Changes to an antibody Fv against the HSR domain of interferon-induced protein 75

The target was the HSR domain of interferon-induced protein 75 from Mus caroli.

Target sequence: MFTLTKALEKALLQHFIYMKVNIAYAINKSFPFFETLRDNSFITERMYKESLEACQNLVPLSKVVHNILTSLEQTFQPSVLLTLFSQVNLREYPSLVAIFRSFRNVGY

Starting Fv, numbered sequentially along each chain: VH: QVQLQESGPGLVKPSQTLSLTCSFSGFSLSTEGEEVGWIRQPSGKGLEWLAHIDWDDNKIYNPSLKSRLTISKDTSKNQVSLKITSVTAADTAVYFCAREDDTSSAFDSWGQGTLVTVSS VL: DIQMTQSTSSLSASVGDRVTITCRASQSVHHMLNWYQQKPGKAVKLLIYWQSDLQSGVPSRFSGSGSGTDYTLTISSLQQEDFATYFCQQQLLFPLTFGQGTKLEIK

Here is the predicted structure of the unmutated complex.
Amino acid sequence: MFTLTKALEKALLQHFIYMKVNIAYAINKSFPFFETLRDNSFITERMYKESLEACQNLVPLSKVVHNILTSLEQTFQPSVLLTLFSQVNLREYPSLVAIFRSFRNVGY
Amino acid sequence: QVQLQESGPGLVKPSQTLSLTCSFSGFSLSTEGEEVGWIRQPSGKGLEWLAHIDWDDNKIYNPSLKSRLTISKDTSKNQVSLKITSVTAADTAVYFCAREDDTSSAFDSWGQGTLVTVSS
Amino acid sequence: DIQMTQSTSSLSASVGDRVTITCRASQSVHHMLNWYQQKPGKAVKLLIYWQSDLQSGVPSRFSGSGSGTDYTLTISSLQQEDFATYFCQQQLLFPLTFGQGTKLEIK
Repeated sequence: MFTLTKALEKALLQHFIYMKVNIAYAINKSFPFFETLRDNSFITERMYKESLEACQNLVPLSKVVHNILTSLEQTFQPSVLLTLFSQVNLREYPSLVAIFRSFRNVGY
Repeated sequence: QVQLQESGPGLVKPSQTLSLTCSFSGFSLSTEGEEVGWIRQPSGKGLEWLAHIDWDDNKIYNPSLKSRLTISKDTSKNQVSLKITSVTAADTAVYFCAREDDTSSAFDSWGQGTLVTVSS
Repeated sequence: DIQMTQSTSSLSASVGDRVTITCRASQSVHHMLNWYQQKPGKAVKLLIYWQSDLQSGVPSRFSGSGSGTDYTLTISSLQQEDFATYFCQQQLLFPLTFGQGTKLEIK
């Protein structure tokens, strides 16, 4: 579904790239960041399992998250932002609220 | 305790500039994430969002009024100002300022409102 | 712009009634939907944010539901102090937009 202009989609992607580090640091626990992305088909079951294994092997969570965000960048679908800033994620990751508001500004 | 209070001229003549001030306490626009918005309500009608200003001096305007609106802040005085140029009777309304909460991203604290009447 | 429509401008009810107020968006607002209460001479009060989350200090008889384009505010047992005008508001995209309001009146 392409209800967005090409210009807006490009602006959202550029802002996503700009904010990747901030998003990664906002994700301070693994659940439900990886699960919401997997359940909405933005990452594969393999990517999900590899991410959890990396956390289990003491790779810092923010680095694991940043790697996932980089994968999302490569196949960027603006709808991923609806999952990232879903109600459950905003509740579980309060630092995401300010980041969500910054994306709202881009669309304007 | 967050509190906001609007002040304005009460009566403004058509074609003049309407100037409004929001004075607030309990938070500061020097604090990351804080935002203040202006909303108006004509008598017996719905609410219309006008403009937003945040801690980082980002300003967002309702596009239907953008050419006539100017929002600004004075962080040291805990004040936000709104100017509306070239007013008409359609600008007669109660004007509110409100804080957008950084946890819920909703207007969680509102002023009481100030009535502005545009009349010759 | 996202248009918010409250199809009922005025609703009459009695104390103790269960009341439902509806709000429809012109496109999906993805649970980014707030409800406010306005009484004459008082500051506007936030009731519900993110479709269903109850603001601190708001009585539990208030609840929100809905998804996509269709949202509701429910008051499970109406109290005397609940007679007011109720507005929905979307916060997904600028310009932020409100419904035109539903006035809840004593029957």

All structures and binding effects described here were computed predictions, not measurements.

Mutant 1. Light F94→L gave a far better predicted binder than the starting Fv and became the parent sequence. In CDR-L3, the phenylalanine had rested against target R104, N105 and Y108; leucine kept R104 and Y108. Around target R101, heavy D101 gained a backbone hydrogen bond, while heavy E35 lost its packing and heavy E100 its salt bridge. The contacts alone hardly explain so large a gain, but the smaller side chain may have fitted better beside R104 and Y108.

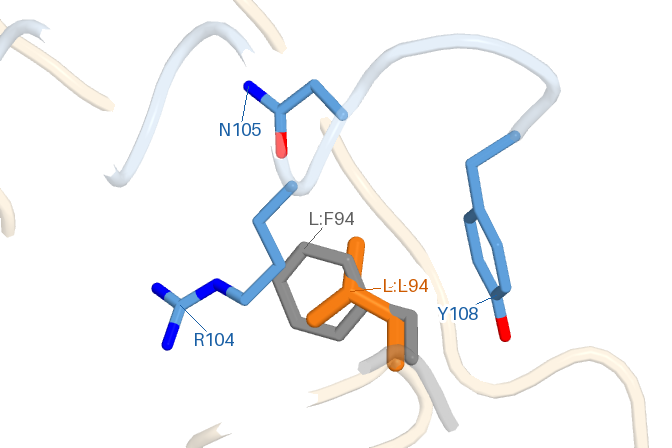
Light F94→L beside target R104, N105 and Y108, with the old side chain in gray, the new one in orange and target residues in blue. These views use one predicted model apiece and draw its polar contacts as dashes; the text follows the consensus of the predictions, so the two can differ.

Mutant 2. Heavy D102→P / light S52→N ranked better, and both changes were carried forward. In CDR-L2, asparagine kept serine's hydrogen bond to target Q87 and also bonded to R91, as its longer amide allows. In CDR-H3, proline only grazed target V97 and R101, much as aspartate had. Either the added bond or a stiffer loop could have helped; the two changes were not separated.

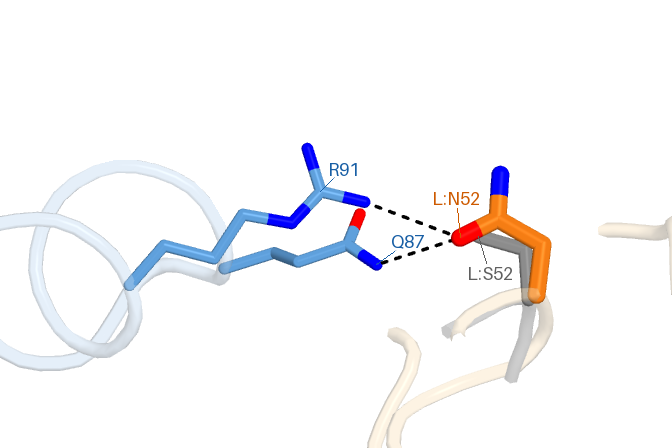
Light S52→N with target Q87 and R91.

Mutant 3. Heavy G33→N / heavy E35→Y ranked about level with the parent sequence, which was retained. In CDR-H1, asparagine kept the backbone hydrogen bond to target R101 and added contact with A98. Tyrosine replaced a salt bridge to target R101 with packing against it and a hydrogen bond to N105. The new contacts may simply have offset the lost charge pair.

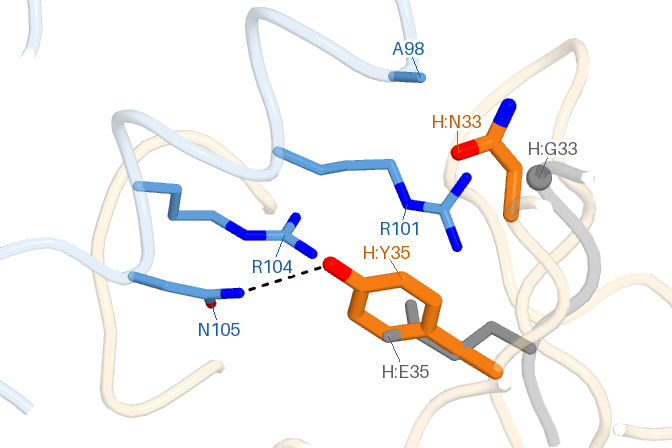
Heavy G33→N / heavy E35→Y with target A98, R101, R104 and N105.

Mutant 4. Light W50→I / light Q91→E / light L94→I was predicted to bind far more weakly and was dropped. The CDR-L2 tryptophan had spanned target Q87, L90, R91 and V97, whereas isoleucine reached only Q87 and L90. Light I94 lost leucine's hold on target Y108. New salt bridges from light E91 and heavy E35 to target R104 did not compensate. Reduced hydrophobic coverage is a likely cause, though no single change can be blamed.

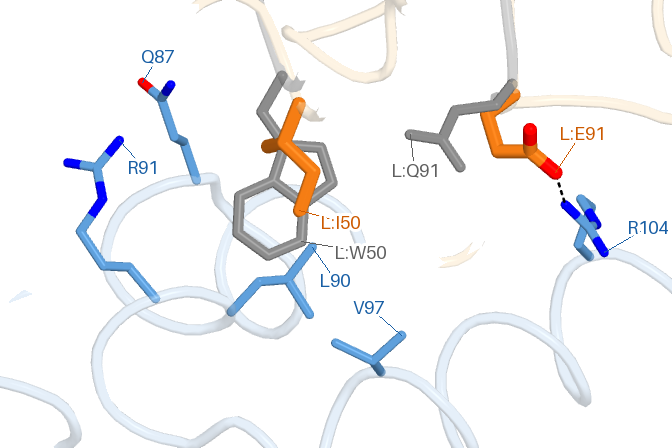
Light W50→I / light Q91→E with target Q87, L90, R91, V97 and R104.

Mutant 5. The predicted effect of light H31→N was neutral, so the parent sequence stood. The CDR-L1 histidine had only brushed target Q87, while asparagine lay against it and formed a hydrogen bond. Such a polar contact may gain little over the bonds to water that it replaces.

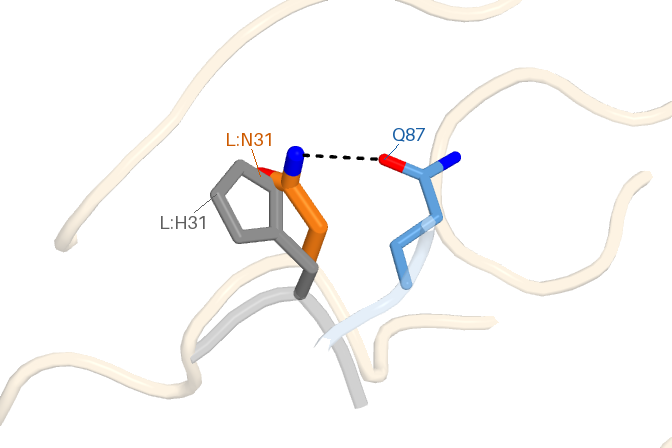
Light H31→N with target Q87.

Mutant 6. Heavy E35→Y alone left predicted binding about unchanged and was not kept. As in mutant 3, the salt bridge to target R101 gave way to ring packing and a hydrogen bond to target N105. Arginine can pair with either a carboxylate or an aromatic ring, and here the two appeared roughly equivalent.

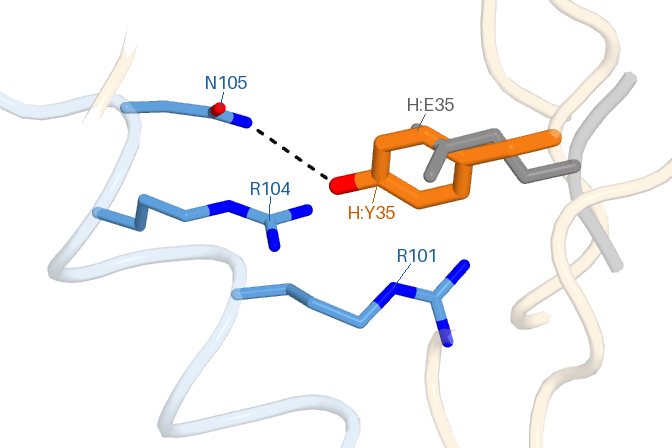
Heavy E35→Y with target R101, R104 and N105.

Mutant 7. Heavy I60→W / heavy P102→N / light N52→H ranked far worse and was discarded. In CDR-H2, tryptophan met target N105 and Y108 as isoleucine had, and heavy N102 added a hydrogen bond to target R101. Light H52 still bonded to target Q87 but no longer to R91, and nearby light W50 lost its packing against both. Disturbance of CDR-L2 is a plausible cause, but the added bulk or the lost proline could also have mattered.

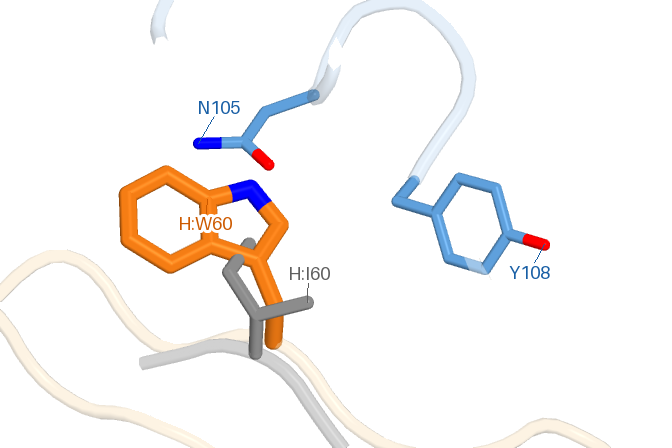
Heavy I60→W with target N105 and Y108.

Mutant 8. Light L94→F, a return to the starting residue, had a strongly negative predicted effect, and leucine stayed. Phenylalanine still touched target R104 and Y108, but lacked the backbone hydrogen bond to Y108 that leucine made in the parent sequence. Heavy I60 also lost contact with target N105, and light N52 its bond to target R91. Together with mutant 1, this suggested that the ring seated the whole Fv less well.

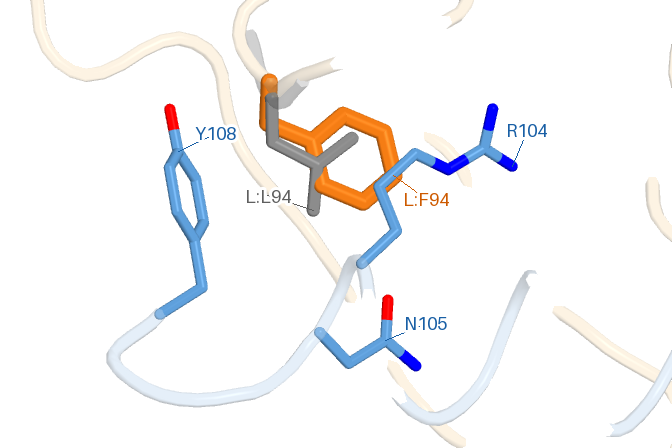
Light L94→F with target R104, N105 and Y108.

Mutant 9. Light H30→G / light M32→I / light L92→Y made a much poorer predicted binder and was set aside. In CDR-L1, glycine gave up histidine's contact with target L82, and isoleucine scarcely reached target L90 and F100, where methionine had nestled. Light Y92 settled against target L82 and F100 without making up the difference. This hydrophobic patch may need methionine's reach and flexibility, although that change was not tested alone.

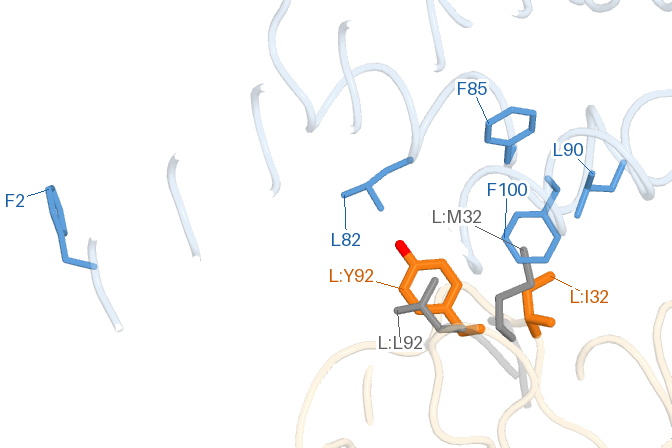
Light M32→I / light L92→Y with target F2, L82, F85, L90 and F100.

Mutant 10. With heavy E100→D / light H31→F, the Fv was predicted to bind much more weakly, and neither change was kept. The CDR-H3 aspartate formed salt bridges to target R101 and R104, and the phenylalanine lay across target S86, Q87 and L90. However, heavy G33 lost its backbone bond to target R101, and heavy I60 came away from target N105 and Y108. The shorter acid or the larger ring may have shifted the Fv, gaining local contacts at the cost of others.

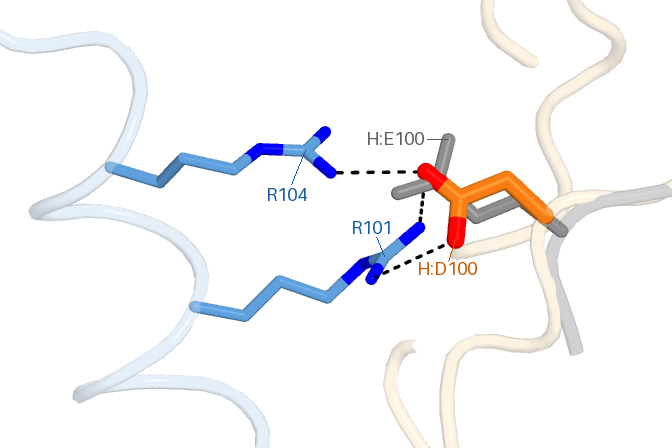
Heavy E100→D with target R101 and R104, the old binder superimposed on the new pose.

Mutant 11. Heavy G33→N / heavy S104→T / light Q91→E ranked slightly better and became the parent sequence. Heavy N33 again added contact with target A98 while keeping the backbone bond to R101. Heavy T104 stayed marginal to target V97, and light E91 kept glutamine's backbone bond to target R104. The A98 contact was the visible difference, but it had brought no evident gain in mutant 3, so the credit remains uncertain.

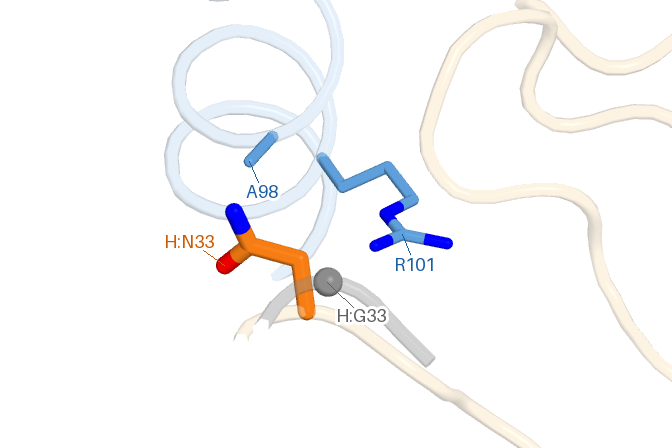
Heavy G33→N with target A98 and R101.

Mutant 12. Heavy N33→D / heavy E35→I / heavy T104→S made little predicted difference and was not adopted. Aspartate reproduced asparagine's contacts with target A98 and R101, and serine, like threonine, only skimmed target V97. Isoleucine exchanged the R101 salt bridge for packing, again suggesting that heavy 35 did not need a charge.

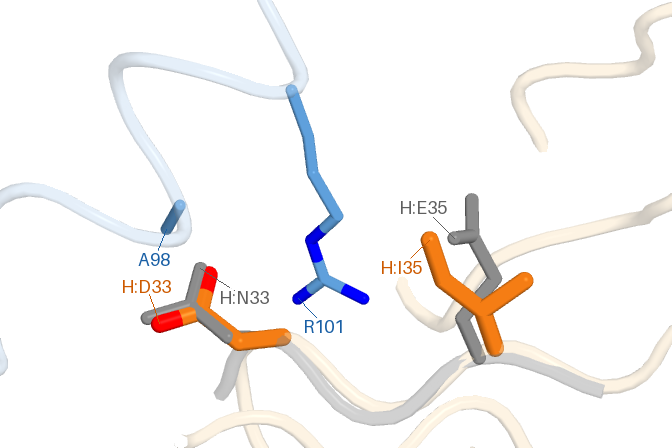
Heavy N33→D / heavy E35→I with target A98 and R101.

Mutant 13. For heavy N33→M / heavy E35→Y / heavy H52→E, the predicted effect was slightly negative, leaving the parent sequence in place. Methionine lost the backbone bond to target R101 and most of the contact with A98. Tyrosine leaned on R101 in place of the salt bridge, and heavy 52 remained peripheral. Heavy E100 also lost its salt bridge to target R104. Since tyrosine alone had been neutral, the other changes were the likelier cause.

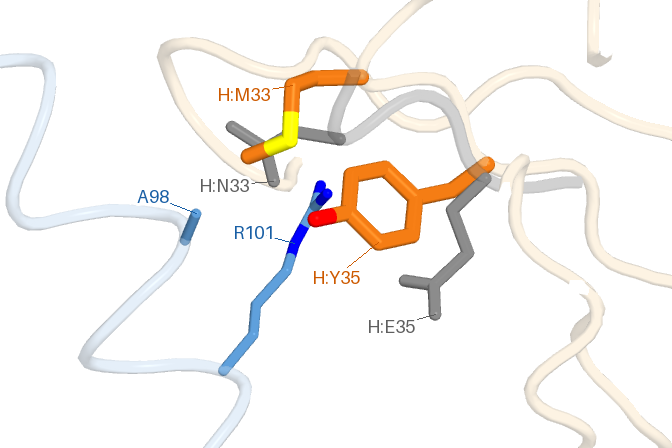
Heavy N33→M / heavy E35→Y with target A98 and R101.

Mutant 14. Light D53→F / light L93→Q / light L96→E ranked worse and was not carried forward. Phenylalanine lay against target Q87 and R91 but removed the salt bridge to R91, and light N52 lost its bond to that arginine too. Light Q93 made little contact. Light E96 gained a salt bridge to target R104, while heavy E100 lost its own to target R101. Stripping R91 of its polar partners may have outweighed the gains.

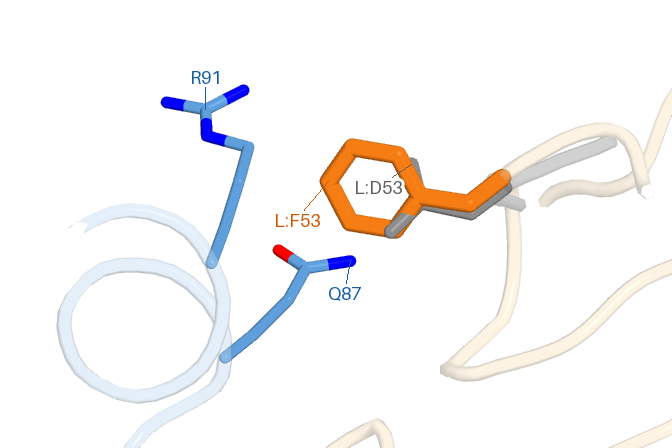
Light D53→F with target Q87 and R91.

The best design was mutant 11, predicted to bind far more tightly than the starting Fv, with a confidently modelled interface. It carried heavy G33→N / D102→P / S104→T and light S52→N / Q91→E / F94→L.

Final Fv: VH: QVQLQESGPGLVKPSQTLSLTCSFSGFSLSTENEEVGWIRQPSGKGLEWLAHIDWDDNKIYNPSLKSRLTISKDTSKNQVSLKITSVTAADTAVYFCAREDPTTSAFDSWGQGTLVTVSS VL: DIQMTQSTSSLSASVGDRVTITCRASQSVHHMLNWYQQKPGKAVKLLIYWQNDLQSGVPSRFSGSGSGTDYTLTISSLQQEDFATYFCQQELLLPLTFGQGTKLEIK

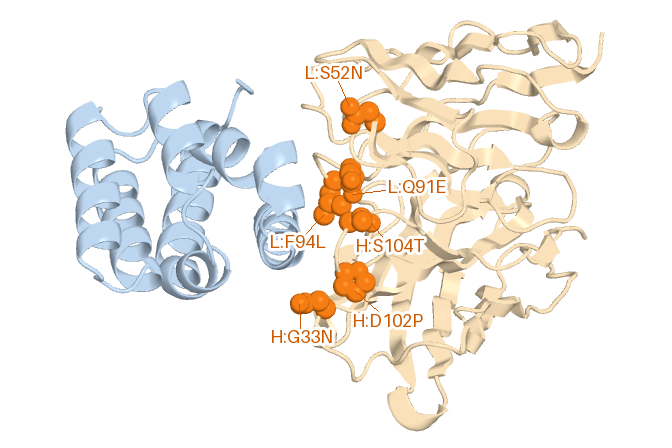
The final complex, with the target in pale blue, the Fv in pale orange and side chains that differ from the start as orange spheres.

Against this target, the predictions most clearly favored leucine over phenylalanine at light 94, beside target R104 and Y108. Other preferences were inferred from combined changes. The hydrophobic surface of target L82, L90, V97 and F100 suited a broad aromatic at light 50, a flexible methionine at light 32 and histidine at light 30. Target Q87 and R91 suited an amide at light 52, with an acid at light 53 for the arginine.

On the heavy chain, the predictions favored glutamate at 100 for target R101 and R104, isoleucine at 60 against target N105 and Y108, proline at 102, and a small residue at 33 that kept the backbone bond to R101. Heavy 35 tolerated acidic, aromatic or aliphatic side chains. The changes to avoid were those that trimmed the light chain's hydrophobic coverage, took polar partners from target R91, or added aromatic bulk while displacing existing contacts.